# Substitutions in a nanobody against a DUF1508 protein

The target is a DUF1508 domain-containing protein from Flavobacteriaceae.

Target sequence: MIKYFTDKSGNHAFKLESTNGNTLLESIPYTNKNDLEQVAATLNILVTKPLLFERKTNYKGEFLFMLKDDQGKVVGNSILYTSEAGMENGIKNLRNIVAPNTTSKP

Starting nanobody sequence: EVQLLESGGGEVQPGGSLRLSCAASGFTFSKAYMSWYRQAPGKQREWVSTILIKGRTYYAESVKGRFTISRDNAKNTLYLQMSSLRAEDTAVYYCAKLVVIYWDDEITLVTYWGQGTLVTVKP

The predicted pose of the binder on its target:
């Protein structure tokens, strides 16, 4: 599920949520809503490309991933995970959420 | 009303080329995200290529380097130039318009489809 919101500064952002309502990834802020819209329109493409996921560890030893676009620009950041296995499962869950989910119109 | 009409399909030899066209009407073409999809006999419809409003393009791995998506905003027309065609490219090809809709606090992606044009790559 893709959830839209505005932050305190009036910037546009989205979250990718699991079916349980847990946040998997939060987007960077966008000052222009059209930039957010373009990213949302390409998410199903971006998540199919393993090289666009960058895995990281913070100074506390916690794990996260970033999703990037094809130009290397960060699209969003995951929540923090206590294990590498949890992070890898988070990536798998993210791909399942944005798998092709088109609603056909006549 | 959104209308998408594909043309340019036909029979072609392996290694051959075809150019598909999609005439669009009923919306502001220059402000639309446009895609090609295809459906082979007995298969699910699969994504082929997308072109964004500012002209950035994306391709399925299976067609990358062989197919080129383009748009002519003055003619309200989407194109798919196909080259080095293979038997597995045999399918009905669909022009598609992708719309991003905000419903409450949720983003929904809606796709409008054309009628399709048949491409057959002979054995």
């Amino acid at each position: 599920m893709i959830k839209y919101f505005t932050d305190k500064s009036g910037n546009h952002a989205f979250k990718l949520e699991s079916t349980n309502g847990n946040t998997l990834l939060e987007s960077i802020p966008y000052t222009n809503k059209n930039d957010l819209e373009q990213v949302a329109a390409t998410l199903n493409i971006l998540v199919t490309k393993p090289l666009l996921f960058e895995r990281k560890t913070n100074y506390k030893g916690e794990f996260l991933f970033m999703l990037k676009d094809d130009q290397g620009k960060v699209v969003g950041n995951s929540i923090l995970y206590t294990s590498e296995a949890g992070m890898e499962n988070g990536i798998k869950n993210l791909r399942n959420i944005v798998a092709p989910n088109t609603t056909s119109k006549p | 009303e959104v209308q998408l009409l594909e043309s340019g399909g036909g029979e072609v030899q392996p290694g051959g080329s075809l150019r598909l066209s999609c005439a669009a009407s009923g919306f502001t073409f220059s402000k639309a995200y446009m895609s090609w999809y295809r459906q082979a006999p007995g298969k699910q419809r699969e994504w082929v290529s997308t072109i964004l409003i500012k002209g950035r393009t994306y391709y399925a791995e299976s067609v990358k380097g062989r197919f080129t998506i383009s748009r002519d905003n003055a003619k309200n027309t989407l194109y798919l130039q196909m080259s080095s065609l293979r038997a597995e490219d045999t399918a009905v090809y669909y022009c598609a318009k992708l719309v991003v809709i905000y419903w409450d606090d949720e983003i929904t992606l809606v796709t409008y489809w054309g009628q399709g044009t048949l491409v057959t790559v002979k054995p």

All structures and outcomes described here come from computed predictions of the interface, and none from measurement.

Trial 1. Y33R, in CDR1, ranks worse than the starting nanobody, which is the first parent. The tyrosine rests against Q38 and A41 on a target helix, whereas the arginine variant cannot be placed on the target with confidence. A flexible, charged side chain is probably a poor replacement for a ring lying over a small alanine.

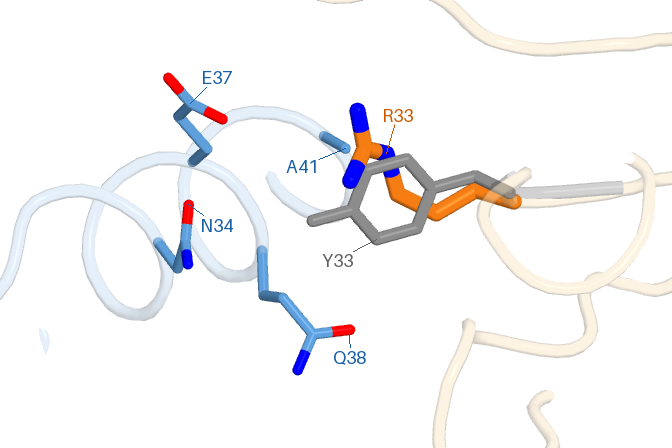
Y33R near target N34, E37, Q38 and A41, with the old side chain in gray, the new one in orange and target residues in blue. Only one of the repeated predictions is pictured each time, with dashes for its possible hydrogen bonds; only those that persist from model to model count as bonds in the text.

Trial 2. T50W, in CDR2, comes out far behind in the prediction. The parent's threonine contacts target I45, and with tryptophan there is no reliable model of the complex. The likely cause is size, since a space that suits threonine may have no room for an indole ring.

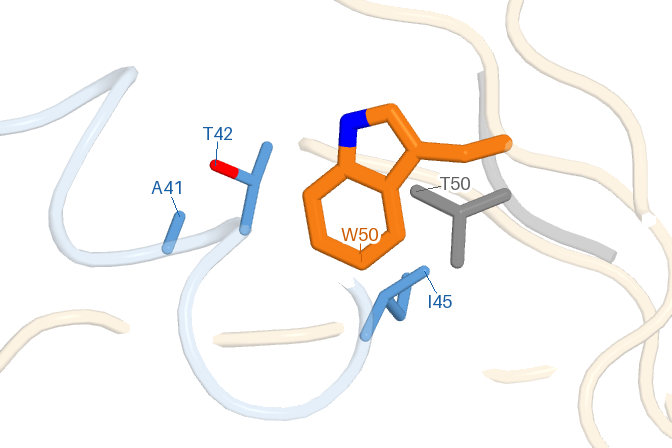
T50W beside target A41, T42 and I45.

Trial 3. W103S, in CDR3, is predicted to be beneficial and gives the new parent. Neither tryptophan nor serine makes a lasting contact with the target here, so any effect appears to be indirect. Further along the loop, binder L109 gains a contact with target I2, suggesting that CDR3 settles differently without the bulky ring.

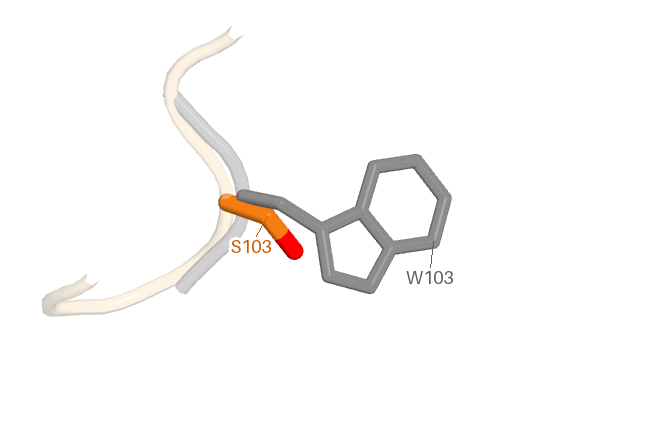
W103S, with no target residue close enough to be drawn.

Trial 4. The predicted effect of L52H, in CDR2, is strongly negative. Leucine and histidine both lie against target Q38 and T42, so the contacts alone do not explain the loss. One possibility is that a flat, polar imidazole fits this stretch of helix less well than a branched hydrocarbon.

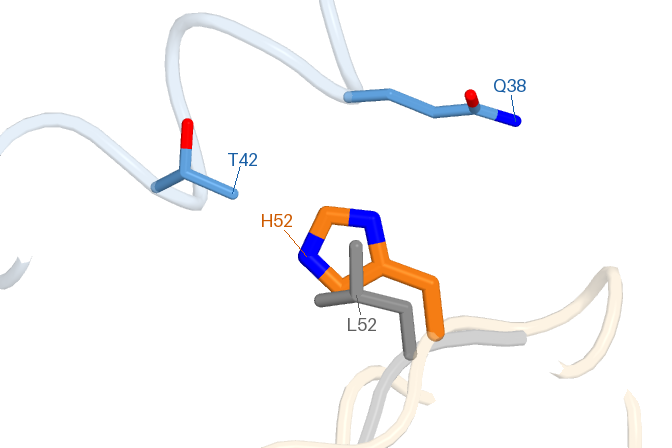
L52H beside target Q38 and T42.

Trial 5. Y33T+V100E+D105E ranks far worse. In the parent, binder Y33 and V100 both cover target E37 and A41, while binder D105 forms a salt bridge with target K3 and a backbone hydrogen bond with target Y4. The variant's position on the target is uncertain. Repulsion between the new E100 and target E37 is plausible, but it cannot be separated from the loss of the ring at 33 or the longer acid at 105.

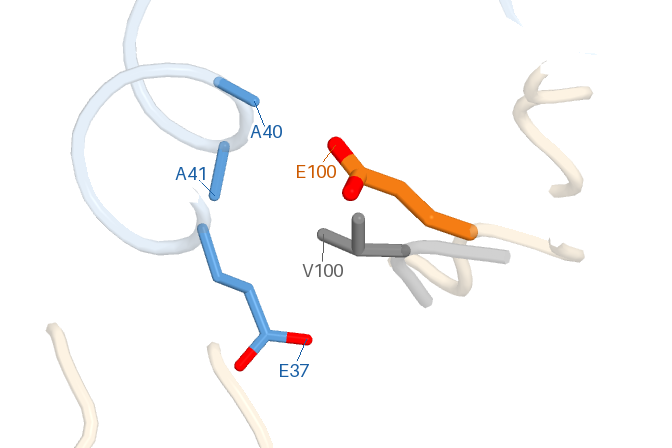
V100E laid onto the parent's pose, near target E37, A40 and A41.

Trial 6. L109T, in CDR3, is predicted to be deleterious. Leucine reaches target I2 in the N-terminal strand, but threonine only grazes target A40, and binder E106 also loses its contact with target M1. The shorter, more polar side chain seems less able to hold the loop against that strand.

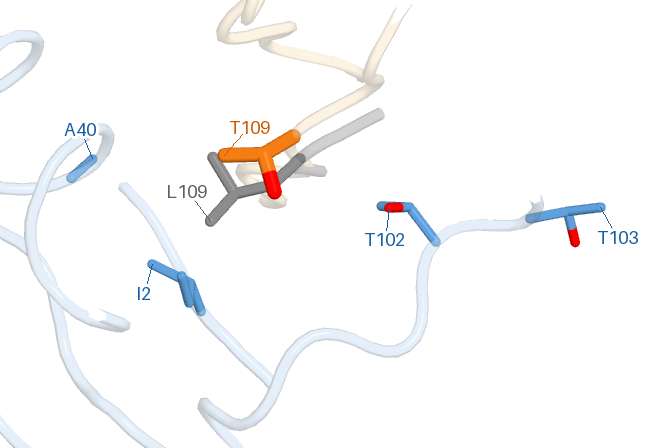
L109T among target I2, A40, T102 and T103.

Trial 7. Y33H comes out behind in the prediction. Tyrosine spans target E37, Q38 and A41, of which histidine keeps only A41. The smaller ring covers less of the helix, which may account for the loss.

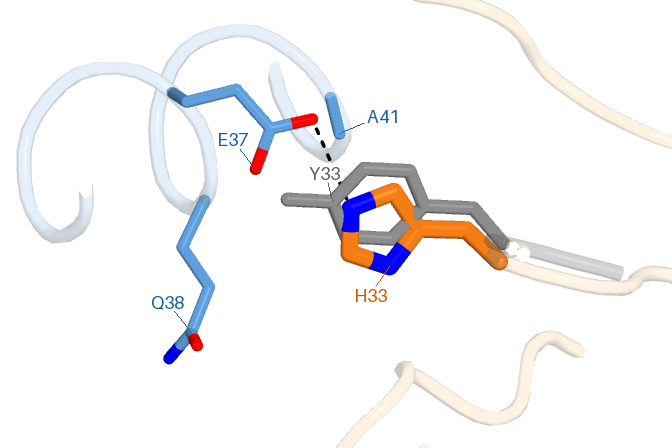
Y33H beside target E37, Q38 and A41.

Trial 8. Y58F+D105G+V110I is predicted to be neutral, and the parent is kept. In CDR2, phenylalanine retains the tyrosine's contacts with target T42, I45 and D70. Glycine at 105 gives up the salt bridge to target K3 but keeps the backbone hydrogen bond to target Y4, which needs no side chain. Binder E106 now pairs with that lysine and may compensate. At 110, only a marginal contact with target S104 disappears.

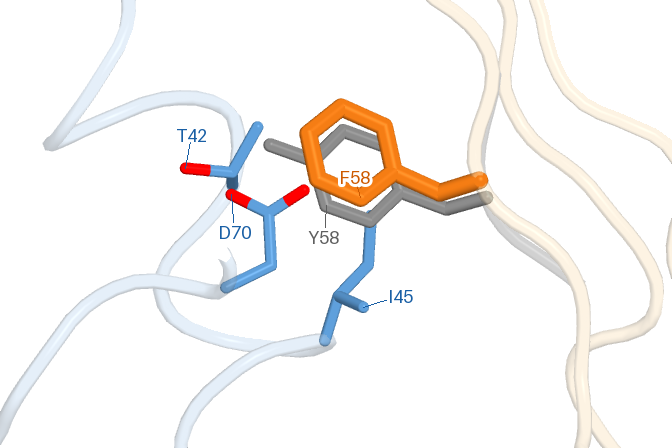
Y58F beside target T42, I45 and D70.

Trial 9. Y33H+Y58F+T111L ranks better, and all three substitutions pass into the new parent. As before, H33 keeps only target A41, and F58 preserves the contacts of the tyrosine ring. In CDR3, T111 merely brushes target T103 and S104, whereas L111 sits against target P100 and forms a backbone hydrogen bond with target N101. Binder L98 and L109 also gain contact with the proline, and L109 makes its own backbone bond to target N101. The three leucines appear to secure the target's C-terminal segment, although this trial alone cannot assign the credit.

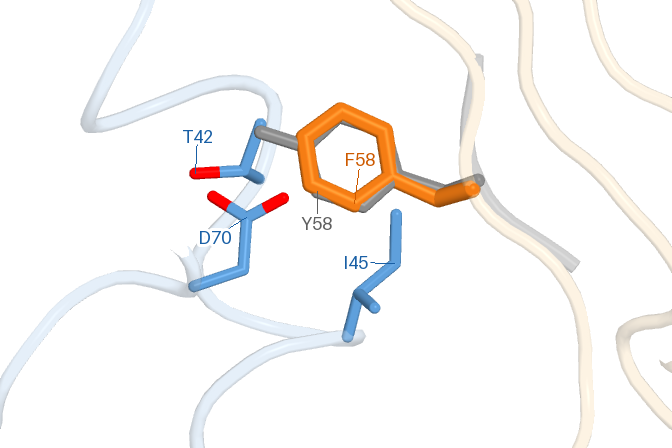
Y58F, one of the three substitutions, with target T42, I45 and D70.

Trial 10. The reversion L111T comes out far behind in the prediction. Threonine keeps neither the leucine's contact with target P100 nor its backbone bond to target N101, and binder L98 and L109 lose the proline too. Because H33 and F58 remain, this comparison isolates position 111 and points to leucine as the source of the gain in trial 9. Its nonpolar side chain probably completes a cluster around the proline ring.

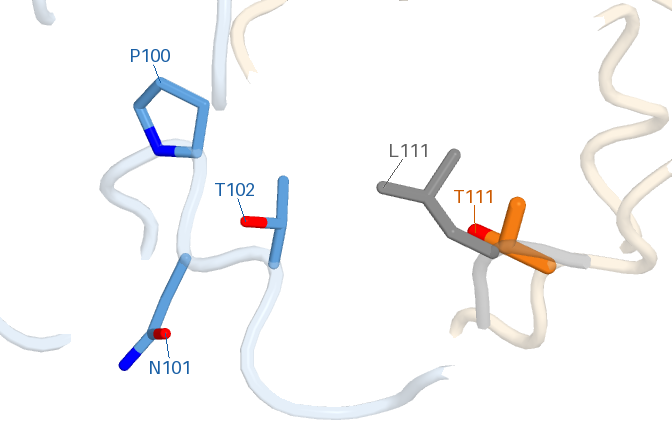
L111T near target P100, N101 and T102.

Trial 11. Y102F, in CDR3, has a positive predicted effect and is carried forward into the parent. The ring keeps its contacts with target Y4 and K33 and adds target L36 and E37. Without the hydroxyl, which is costly to bury unless it finds a partner, the ring can presumably settle more closely between strand and helix.

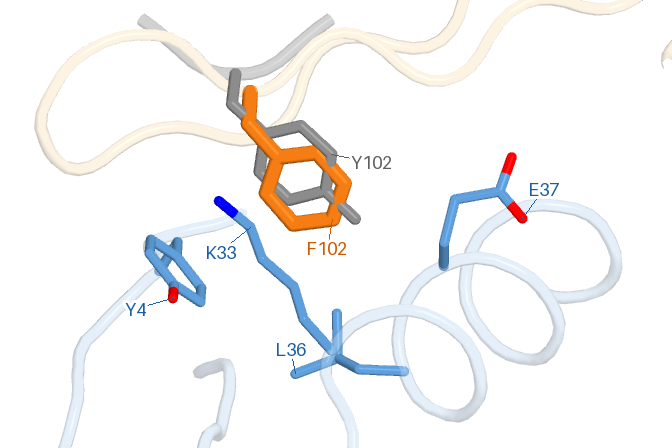
Y102F among target Y4, K33, L36 and E37.

Trial 12. Y112F, also in CDR3, ranks about level with the parent and is not retained. Either ring lies against target T103. The same chemical change that matters at 102 leaves the contacts here as they were, suggesting that this hydroxyl neither contributes nor obstructs.

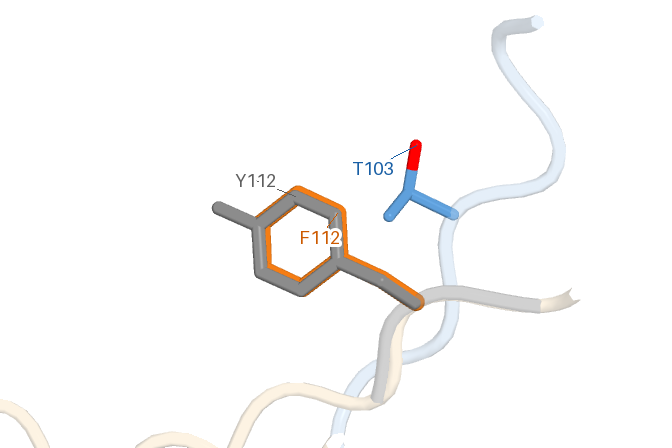
Y112F beside target T103.

Trial 13. L111A is predicted to be strongly deleterious. The parent's leucine contacts target P100 and makes backbone hydrogen bonds to target N101 and T103, while alanine only skims target T102, T103 and S104. Binder L98 loses target A41 and P100, and binder L109 loses target I2, although binder L52 gains target Q38. Alanine has the same backbone groups as leucine, so the missing bonds suggest that the side chain helps to keep the two chains aligned.

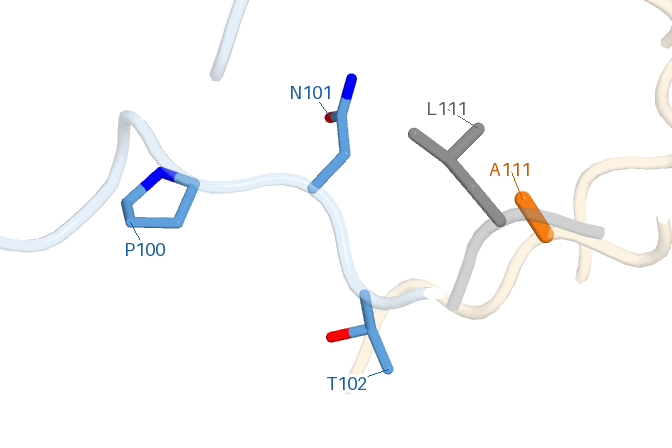
L111A near target P100, N101 and T102.

Trial 14. F102W ranks worse. Tryptophan meets the same target residues as phenylalanine, namely Y4, K33, L36 and E37, but a hydrogen bond that binder H33 makes to target E37 in the current parent is lost. The larger ring may disturb the glutamate that both positions touch. Of the three aromatic residues compared at 102, the smallest and least polar ranks highest.

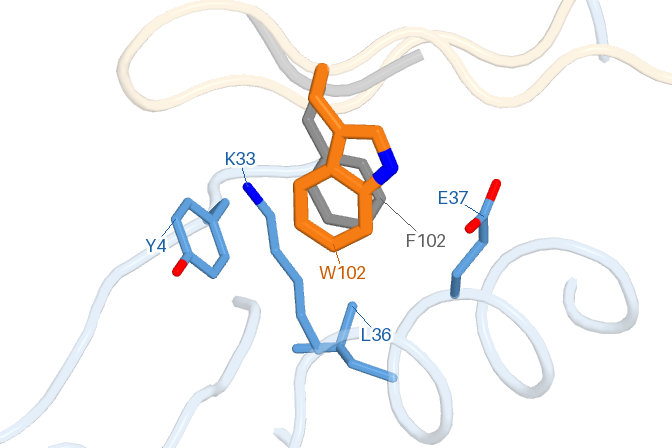
F102W among target Y4, K33, L36 and E37.

Trial 15. For R56Q+L98F+T108Y, the predicted effect is negative. In CDR2, R56 forms salt bridges with D69 and D70 in a target loop, and glutamine replaces these with faint contacts to target Q38 and Q71. F98 keeps the leucine's contacts with target A41 and P100, position 108 stays at the fringe of target N101, and binder L109 gains target V98. Losing the charge pairing is the most evident explanation, though R56Q is not tested alone.

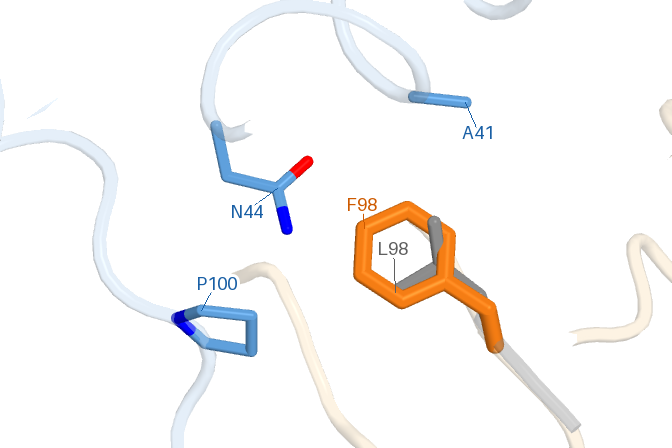
L98F near target A41, N44 and P100.

Trial 16. E106L+V110S+L111N comes out behind in the prediction. L106 keeps target M1 and adds target K3, while S110 remains as peripheral as the valine. N111 preserves the backbone bonds to target N101 and T103 and adds a further hydrogen bond to the latter, but loses the leucine's contact with target P100. Keeping the backbone paired may be why the setback is smaller than with threonine or alanine at 111, although the other two substitutions cloud that comparison.

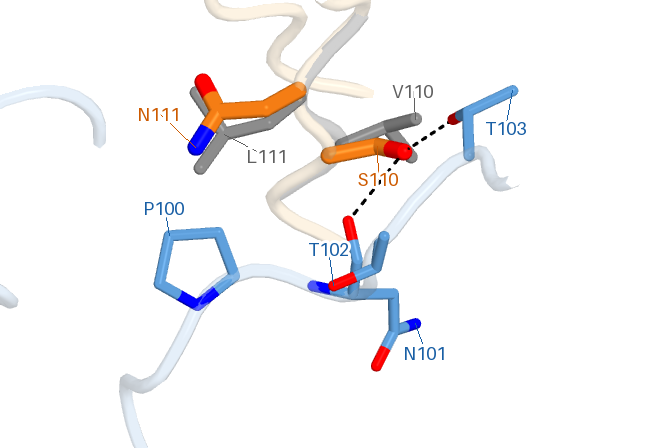
V110S+L111N alongside target P100, N101, T102 and T103.

Trial 17. I107W, in CDR3, ranks far worse. Isoleucine pairs its backbone with target I2 and fits its side chain against target I2 and Y4, whereas the tryptophan variant yields no dependable arrangement of the two proteins. The indole is probably too large to fit while the backbones stay within hydrogen-bonding distance.

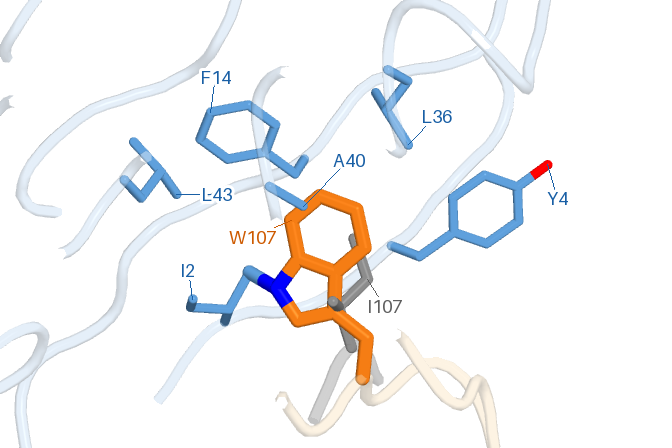
I107W among target I2, Y4, F14, L36, A40 and L43.

Trial 18. F58N+L109K+Y112D has a strongly negative predicted effect. In the parent, F58 covers target T42, I45 and D70, L109 bridges target I2 and P100, and Y112 lies against target T103. The variant cannot be positioned with confidence. Exchanging three largely nonpolar side chains for polar or charged ones plausibly disrupts several patches at once, and the share of each is unknown.

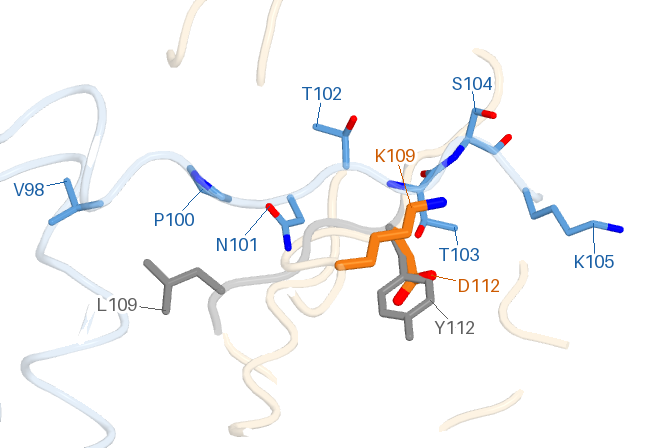
L109K+Y112D laid onto the parent's pose, near target V98 and P100 through K105.

The best design overall is the parent established in trial 11. It carries Y33H+Y58F+Y102F+W103S+T111L, ranks far better than the starting nanobody and has a confidently predicted interface.

Final nanobody sequence: EVQLLESGGGEVQPGGSLRLSCAASGFTFSKAHMSWYRQAPGKQREWVSTILIKGRTFYAESVKGRFTISRDNAKNTLYLQMSSLRAEDTAVYYCAKLVVIFSDDEITLVLYWGQGTLVTVKP

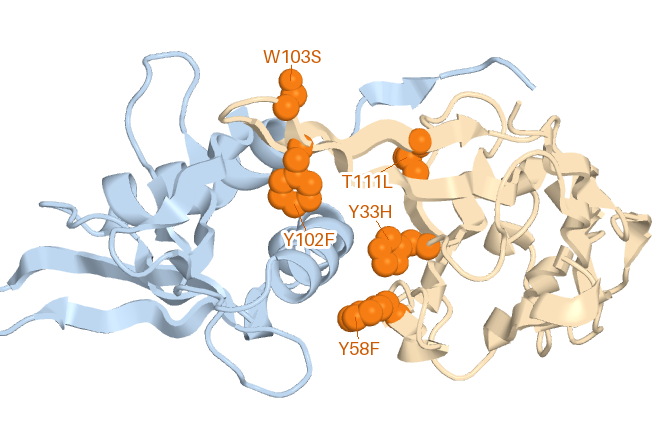
The final complex, with the target in pale blue, the binder in pale orange and the side chains that differ from the start as orange spheres.

Against this target, the predictions favor a CDR3 that pairs its backbone with both ends of the target chain and supports that pairing with nonpolar side chains. Binder D105 and I107 bond to target Y4 and I2, while binder L109 and L111 bond to the strand beginning at target N101. Leucine at 111 has the clearest support, joining binder L98 and L109 around target P100. Phenylalanine is preferred at binder position 102, between strand and helix, and serine ranks above tryptophan at 103, which makes no steady contact.

Along the target helix and acidic loop, the favored binder keeps a small T50, a nonpolar L52 and an aromatic ring at 58, and it probably benefits from the positive charge of R56 opposite target D69 and D70. Binder position 33 appears to suit a ring, but histidine is carried along with other substitutions and ranks below tyrosine when tested alone. The hydroxyls at binder positions 58 and 112 seem dispensable.

The predictions disfavor tryptophan at binder positions 50, 102 and 107, arginine at 33, histidine at 52, and shorter or more polar replacements for the leucines at 109 and 111.